Client: A leucine on one of the target's helices lies against both helices of my 63-residue minibinder. The target is a peptidase C39-like domain-containing protein from Lactobacillus.

Its sequence is: MKKNTIYKAALALLLLAGTNSTPVLADETTSQKPAVIMMLNFAGVHISKTKAAAVMPRSSNPNRGFIGSPYKAYPLGYLVAPNGVKPVVKRYLGKAVNMTGYPISALKQKLLKSHLVVVWVGAFDTFSNHALTLTGYKGSTLFYNDPWTGKKASISEASFRVHWALDAYRALSY

The starting binder is: GLIDKNLKPLSEEFYEELAAKAKKIRDDFYNGIAANGFTEESYQDYKAKLLALLKEYKEKAKQ

Computed backbone of the complex, before any changes:
């Protein structure tokens, strides 16, 4: 039995057991920051955990920054839209492009140039809002890193389109 | 989990309908944040609506 399988099942049960707060690891906001940091790391830009937390803008408007506090599990500390984190990408990589609503072929063109793509996905596993970092593709199969599991995985383009549509086709690259 | 990662191609109409419904759910949620600020209640409502929409379209994908 794989350790990851037990961990996922236990984590899902904790989320279902419920409290007055949404746990940070089970909350989709914990995925947007590490997904962006994965993209920076792949481009050769490495910043400390302290710096990563410090540079993320915060706002009640998710188009300007992360909603809530990065230091608390409740309320949500990391919910952000592509434009809310785009300035961080531009600061460290010199450019950034909000790819919301682009055709999947355009995401693939970024991957061919070795530019990773952060995508927002809805109702992914048990989470309403989640971020993944696309790393490559082969035909109609997309490869990604999931910052929640720490694992590489794959998904068909057809399946990806369902979950991507559920979170408004939101994407960010450079 | 709840995800079928190996769906075969679906019609463009399927994706267009799904996206339009999801867009309304998302727009209502974020407009609510802009007007009234973030609340846990509005986030849980947003989450519930997205999960219900996925469930509906998983049934449609079987047809």
């Amino acid at each position: 039995m794989k350790k990851n399988t037990i961990y996922k099942a236990a984590l899902a049960l904790l989320l279902l057991a419920g409290t007055n707060s949404t746990p940070v690891l089970a909350d989709e906001t914990t995925s947007q920051k590490p997904a962006v940091i994965m993209m920076l790391n792949f481009a050769g830009v490495h910043i400390s955990k302290t710096k990563a937390a410090a540079v993320m803008p915060r706002s009640s408007n998710p188009n300007r920054g992360f909603i809530g506090s990065p230091y608390k599990a409740y309320p949500l500390g990391y919910l952000v839209a592509p434009n809310g984190v785009k300035p961080v990408v531009k600061r460290y990589l010199g450019k950034a492009v909000n790819m919301t609503g682009y055709p999947i072929s355009a995401l693939k063109q970024k991957l061919l140039k070795s530019h990773l793509v952060v995508v927002w996905v809805g109702a992914f596993d048990t989470f309403s809002n989640h971020a993944l970092t696309l790393t490559g593709y082969k035909g109609s199969t997309l490869f990604y890193n999931d910052p929640w599991t720490g694992k590489k995985a794959s998904i068909s383009e057809a399946s990806f389109r369902v979950h991507w549509a559920l979170d408004a086709y939101r994407a960010l690259s450079y | 989990g709840l995800i079928d990662k190996n769906l075969k191609p679906l019609s463009e109409e399927f994706y267009e309908e799904l996206a339009a419904k999801a867009k309304k759910i998302r727009d209502d949620f974020y407009n609510g944040i802009a007007a009234n600020g973030f609340t846990e209640e509005s986030y849980q409502d947003y989450k519930a609506k997205l999960l219900a929409l996925l469930k509906e379209y998983k049934e449609k994908a079987k047809q």

Consultant: All the structures and effects here are computed, and none has been confirmed by experiment. Every swap is in the binder, and each candidate is compared with the reference, the best design so far.

Client: What does Glu12Asp, in the first helix, do?

Consultant: Computed binding stays about level. The shorter acid keeps the salt bridge to the target's Arg161, so either length seems to serve. The starting design remains the reference.

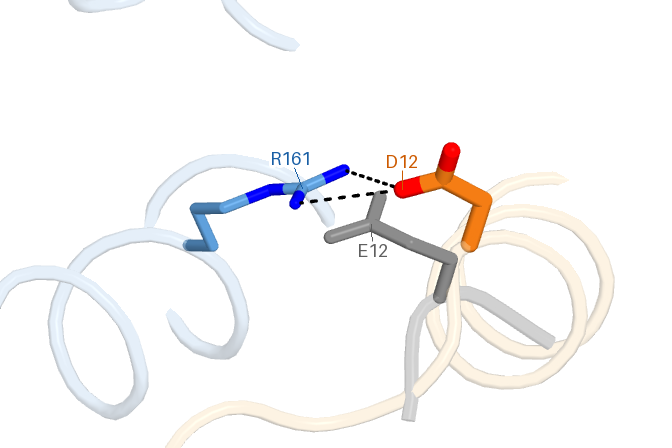
Glu12Asp is shown beside the target's Arg161, with the old side chain gray, the new one orange and the target residue blue. These views use one predicted model apiece and draw its polar contacts as dashes; the discussion ignores those that don't recur across predictions.

Client: And Leu18Val, further along that helix?

Consultant: It ranks lower. Leucine covers the target's Val162, Ala165 and Leu166, while valine no longer reaches Val162, probably leaving this hydrophobic patch less well filled. The binder's Lys5 also loses a backbone hydrogen bond to target Ser159.

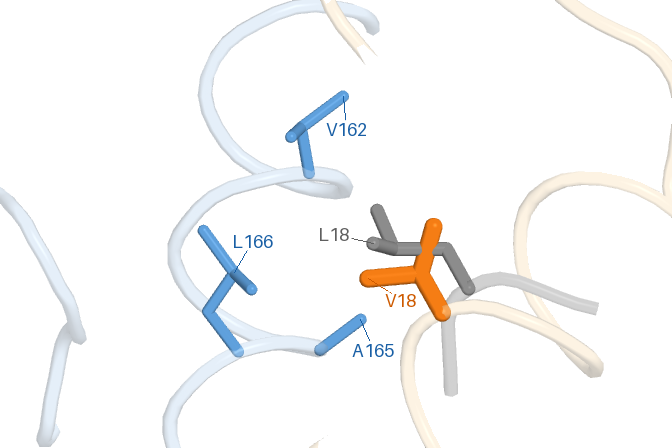
Leu18Val is shown with target residues Val162, Ala165 and Leu166.

Client: What about Lys5Ala, Glu12Asp, Tyr15Lys and Leu50Met together?

Consultant: Computed binding goes down sharply, and no reliable pose emerges. In the reference, Lys5 hydrogen-bonds to the target's Tyr144, Tyr15 lies against its Ala158, Arg161 and Val162, and Leu50 meets its Ser128 and Leu166. Glu12Asp is tolerated alone, so suspicion falls on the other swaps, without singling one out.

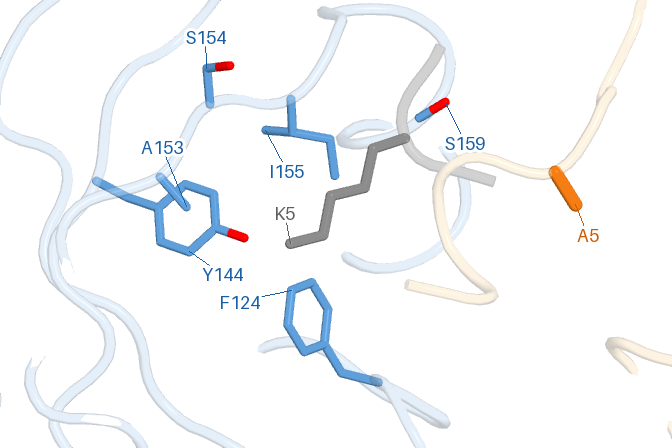
Lys5Ala, laid onto the earlier design's pose, is shown near target Tyr144, Ile155 and Ser159.

Client: How do Lys5Asp, Leu7Met, Tyr15Leu and Leu51Ser fare?

Consultant: This candidate ranks far lower. The pose shifts, and the binder's N-terminal loop loses its backbone hydrogen bonds to target Ser156 and Ser159. Met7 and Leu15 both touch the target's Val162, but Asp5 and Ser51 have no lasting partner. Release of the loop plausibly contributes.

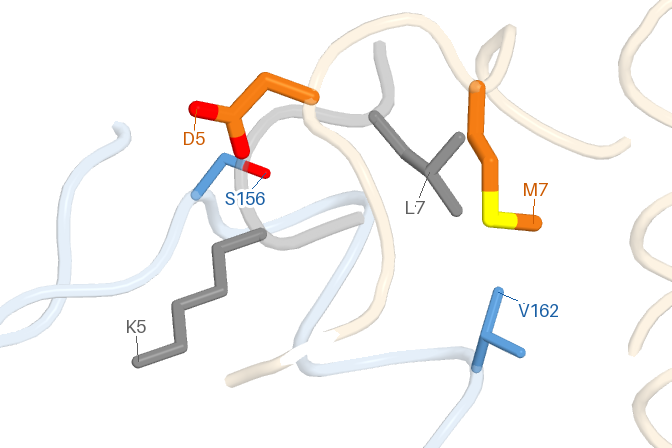
Lys5Asp and Leu7Met appear with target Ser156 and Val162, the old binder laid onto the new pose.

Client: What comes of Leu2Gln, Lys8Ser, Glu40Asp and Tyr46Trp?

Consultant: Computed binding goes up, making this the new reference. In the second helix, Trp46 trades tyrosine's hydrogen bond to target Asp167 for packing against target Asn129. Asp40 hydrogen-bonds to the target's Tyr74, which glutamate only grazes. Binder positions 2 and 8 stay at the fringe. The broader ring or the new bond could explain the gain, but neither is isolated.

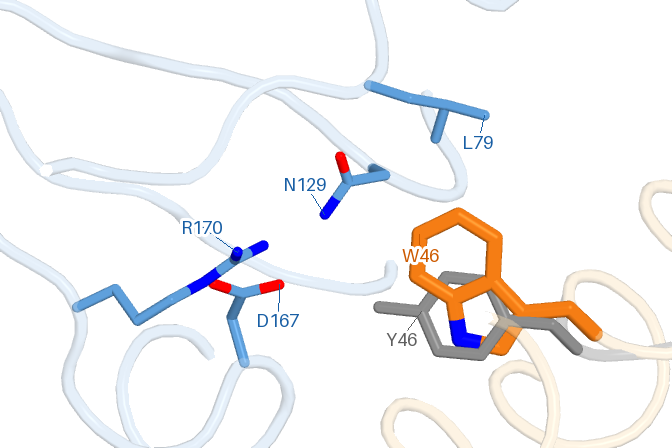
Tyr46Trp is shown among target residues Leu79, Asn129, Asp167 and Arg170.

Client: What does Leu18Phe do on that background?

Consultant: It ranks about the same and is not kept. The ring reaches the target's Val162, Ala165 and Leu166, just as leucine does. Taken with the valine result, this suggests that spanning the patch matters and extra bulk adds little.

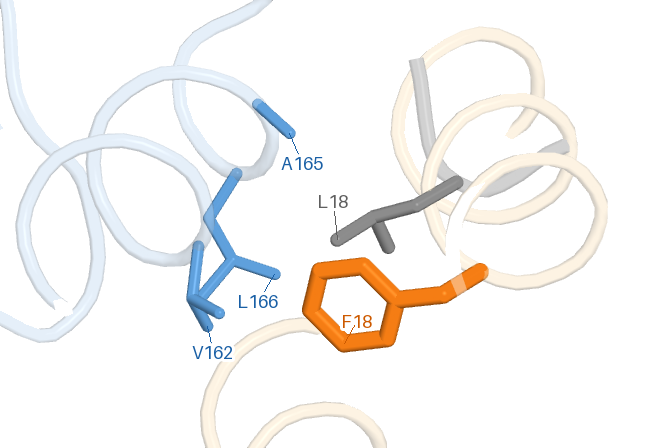
Leu18Phe is shown with target Val162, Ala165 and Leu166.

Client: And Lys5His, Glu16Leu, Lys23Glu and Tyr30His?

Consultant: That combination is predicted to bind far worse. His5 lacks lysine's contacts, including a salt bridge to target Asp125 and the hydrogen bond to target Tyr144. Glu23 leaves the target's Ala168, and His30 loses tyrosine's bond to its Arg170. Binder position 16 has little contact either way. The damage may come from several places.

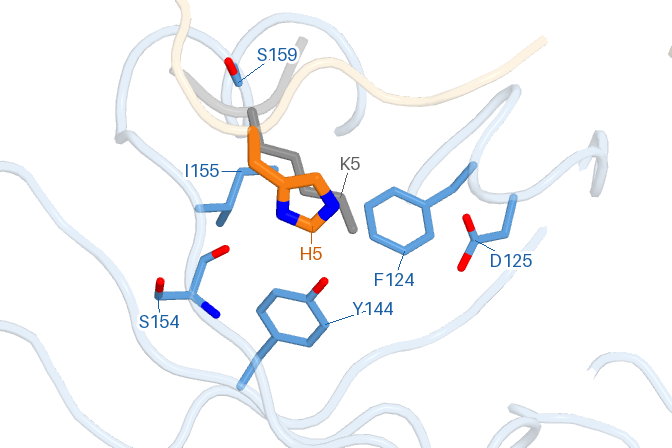
Lys5His is shown near target Phe124, Asp125, Tyr144 and Ile155.

Client: How about Lys5Ala, Asn6Ile, Tyr15Lys and Trp46Tyr?

Consultant: It ranks far lower, with no dependable placement on the target. Alanine cannot supply Lys5's charge to target Asp125, and lysine at binder position 15 replaces a ring with a positive charge near target Arg161. Both are plausible costs, though they cannot be separated from the other swaps.

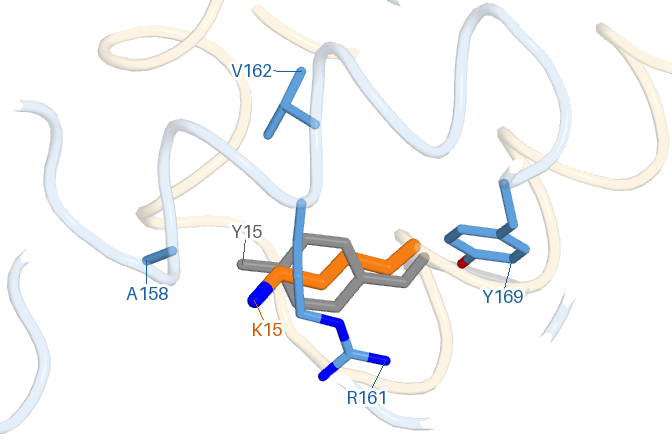
Tyr15Lys, laid onto the earlier design's pose, is shown with target Ala158, Arg161, Val162 and Tyr169.

Client: What does Tyr30His do alone?

Consultant: Computed binding drops steeply. Histidine, late in the first helix, still rests on the target's Pro62 but loses the hydrogen bond to its Arg170, presumably because the smaller ring falls short. This swap could account for much of the loss in the earlier combination containing it.

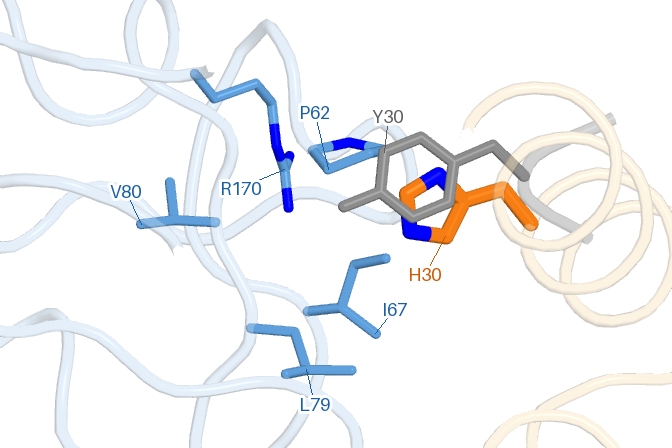
Tyr30His is shown with target Pro62, Ile67, Leu79 and Arg170.

Client: What happens with Leu7Glu, Ala22Arg, Tyr30Ser and Tyr43Phe?

Consultant: The candidate is predicted to bind much worse, and its pose is too uncertain to give contacts. Serine removes the ring that meets target Pro62 and Arg170, while arginine brings bulk and charge where Ala22 sits against target Leu166. Either might hurt, as might an acid where Leu7 touches target Val162.

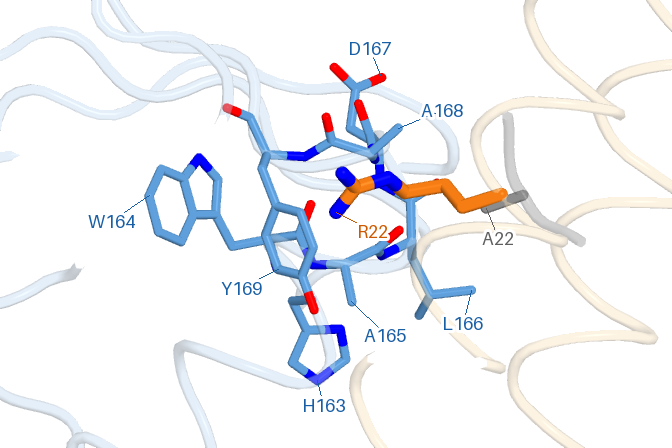
Ala22Arg, laid onto the earlier design's pose, is shown near target Ala165, Leu166 and Asp167.

Client: And Asp4Asn, in the N-terminal loop?

Consultant: Its rank is essentially unchanged, so the reference stays. The pose shifts and Asn4 lacks the backbone hydrogen bond to target Ser159, which suggests that this particular bond is dispensable.

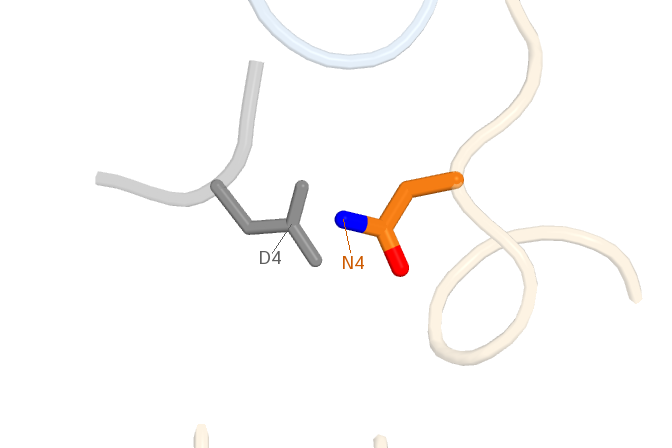
Asp4Asn is shown with the old binder laid onto the new pose and no target residue close enough to draw.

Client: What about Gly1Ser, Asn6Pro, Phe14Glu and Ala19Glu?

Consultant: Computed binding goes far down. The binder moves, and its positions 4 and 6 lose their backbone bonds to target Ser159, perhaps because proline restricts the loop and has no amide hydrogen. Glu19 keeps the target's Tyr169 but loses its Ala165. Binder positions 1 and 14 contribute little contact before or after, and no single cause is established.

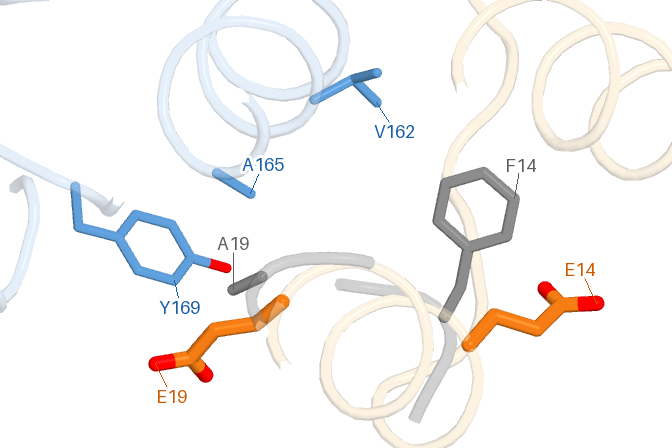
Ala19Glu and Phe14Glu are shown with target Val162, Ala165 and Tyr169.

Client: How does Lys23Ile, in the first helix, compare?

Consultant: It ranks alongside the reference and is not adopted. Both side chains lean on the target's Ala168, so that contact apparently needs no charge.

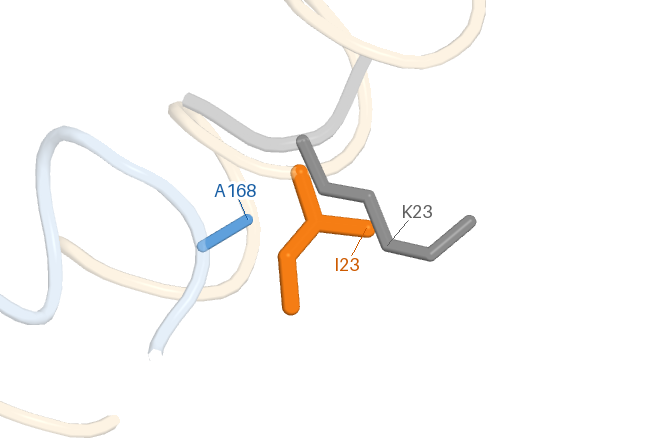
Lys23Ile is shown beside target Ala168.

Client: And next door, Ala22Phe?

Consultant: Predicted binding is far worse, and no credible pose remains. Alanine's methyl group sits directly against the target's Leu166. The likely reading is that the helices approach too closely here to admit a ring.

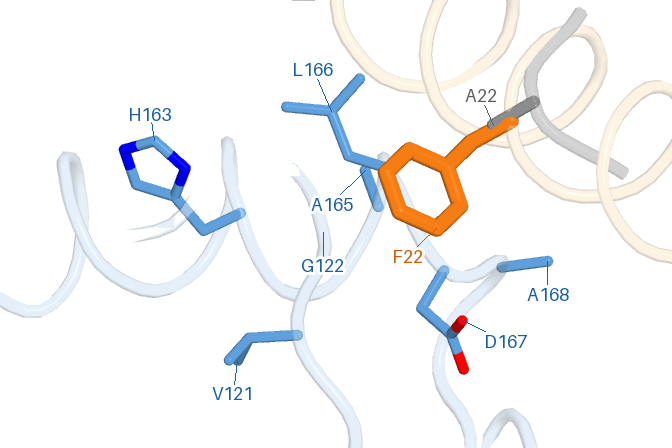
Ala22Phe, laid onto the earlier design's pose, is shown near target His163, Ala165, Leu166 and Asp167.

Client: What does Tyr43His do in the second helix?

Consultant: Computed binding holds steady, and tyrosine stays. Packing against the target's Thr29 gives way to a hydrogen bond with its Ser128, seemingly an even trade.

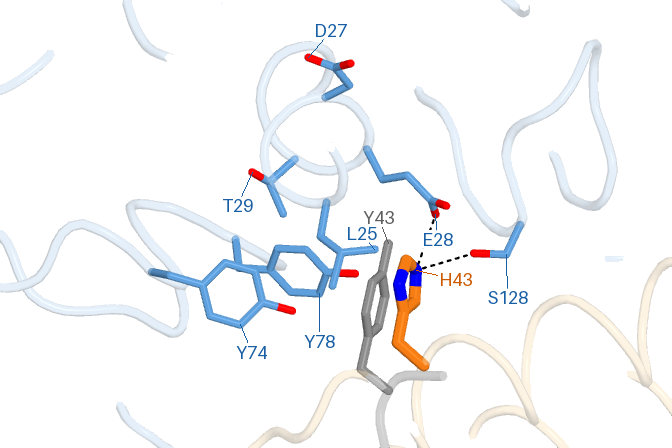
Tyr43His is shown with target Glu28, Thr29, Tyr78 and Ser128.

Client: What about Gln2Leu, restoring the original residue?

Consultant: It ranks higher and becomes the reference. Glutamine only brushes the target's Asp125, and leucine only brushes its Ala123 and Asp125, so local contacts do not explain the gain. Elsewhere, binder Tyr15, Phe38 and Tyr43 gain packing against target Ala158, Ile67 and Leu79 respectively, while Phe38 leaves target Pro75.

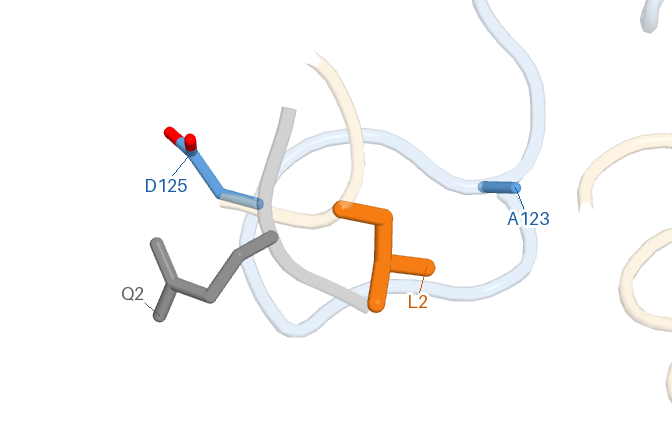
Gln2Leu is shown near target Ala123 and Asp125.

Client: How does Ala19Gly fare in the first helix?

Consultant: It is predicted to bind worse. Alanine nestles against the target's Ala165 and Tyr169, which glycine scarcely reaches. Losing the methyl group probably costs packing and may also loosen the helix.

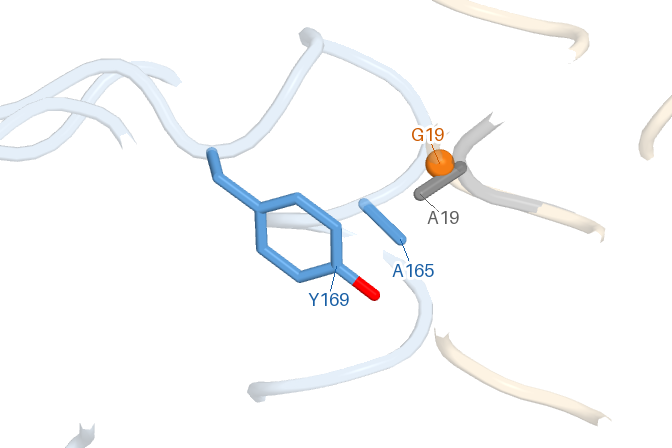
Ala19Gly is shown with target Ala165 and Tyr169.

Client: And Tyr30Phe?

Consultant: Computed binding goes down. The ring touches target Pro62 and Arg170, but without a hydroxyl it loses the hydrogen bond to the arginine. Histidine keeps neither kind of contact with Arg170, which may explain its larger loss.

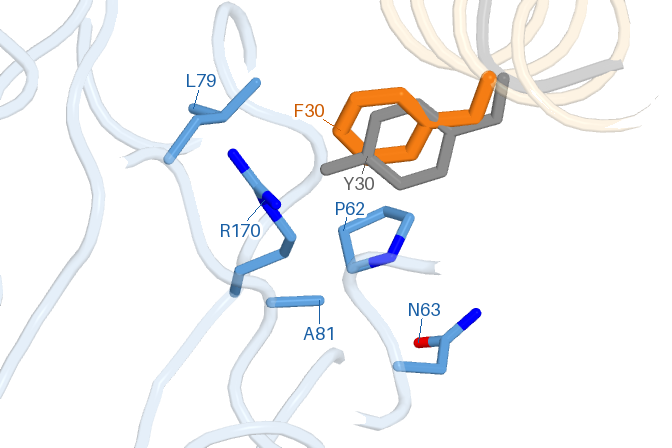
Tyr30Phe is shown with target Pro62, Leu79, Ala81 and Arg170.

Client: What comes of Asp4Asn, Asn6Tyr, Phe38Met and Gln44Arg?

Consultant: This candidate ranks lower. In the loop between the binder's helices, Phe38 covers target Ile67, Leu76 and Leu79, whereas methionine keeps only Leu76. Binder positions 4 and 6 release target Ser159, and Lys5 loses target Phe124, Asp125 and Tyr144. Arg44's new contact with target Leu25 apparently does not compensate, and either loop could be responsible.

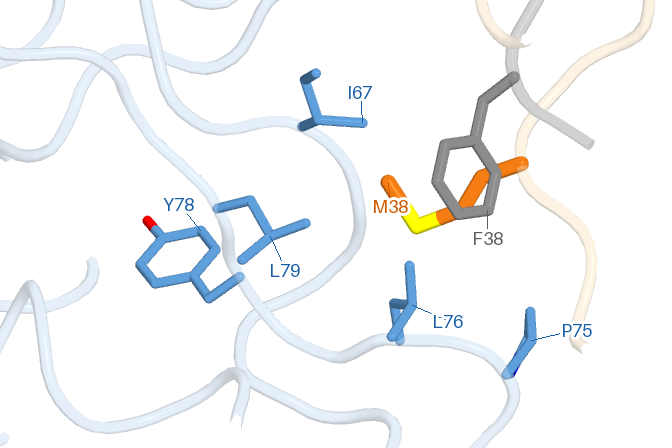
Phe38Met is shown with target Ile67, Leu76 and Leu79.

Client: Which design is best overall?

Consultant: The one carrying Lys8Ser, Glu40Asp and Tyr46Trp, with Leu2 restored. It is predicted to bind better than the start, and its modelled interface is confident.

Its sequence is: GLIDKNLSPLSEEFYEELAAKAKKIRDDFYNGIAANGFTDESYQDWKAKLLALLKEYKEKAKQ

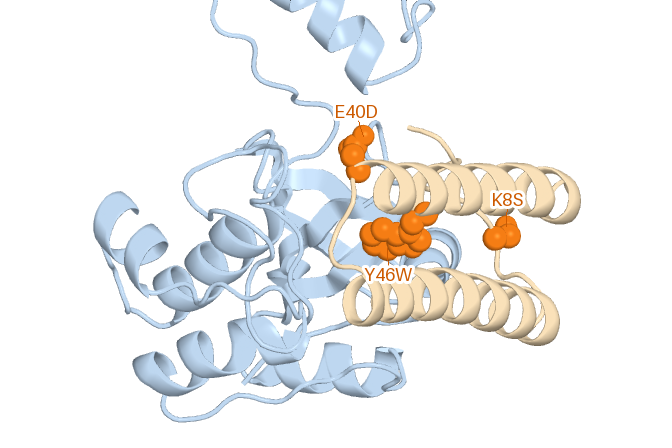
The whole final complex shows the target in pale blue, the binder in pale orange and the side chains that differ from the start as orange spheres.

Client: So what does this target want from a binder?

Consultant: The predictions favor a close hydrophobic fit along the target's Val162, Ala165 and Leu166, with leucine or phenylalanine at binder position 18 and alanines at 19 and 22. They also favor Tyr30, whose ring meets target Pro62 while its hydroxyl reaches target Arg170.

Combined swaps give less direct support for a loop that bonds through its backbone to target Ser156 and Ser159, with Lys5 facing target Asp125 and Tyr144. The same caution applies to aromatic side chains at binder positions 15, 38 and 46. Binder positions 4, 12, 23 and 43 each tolerate the single swap tried.

The predictions argue against shortening Leu18 to valine, stripping Ala19 to glycine, adding bulk at Ala22 or replacing Tyr30, and probably against disturbing Lys5 and Tyr15.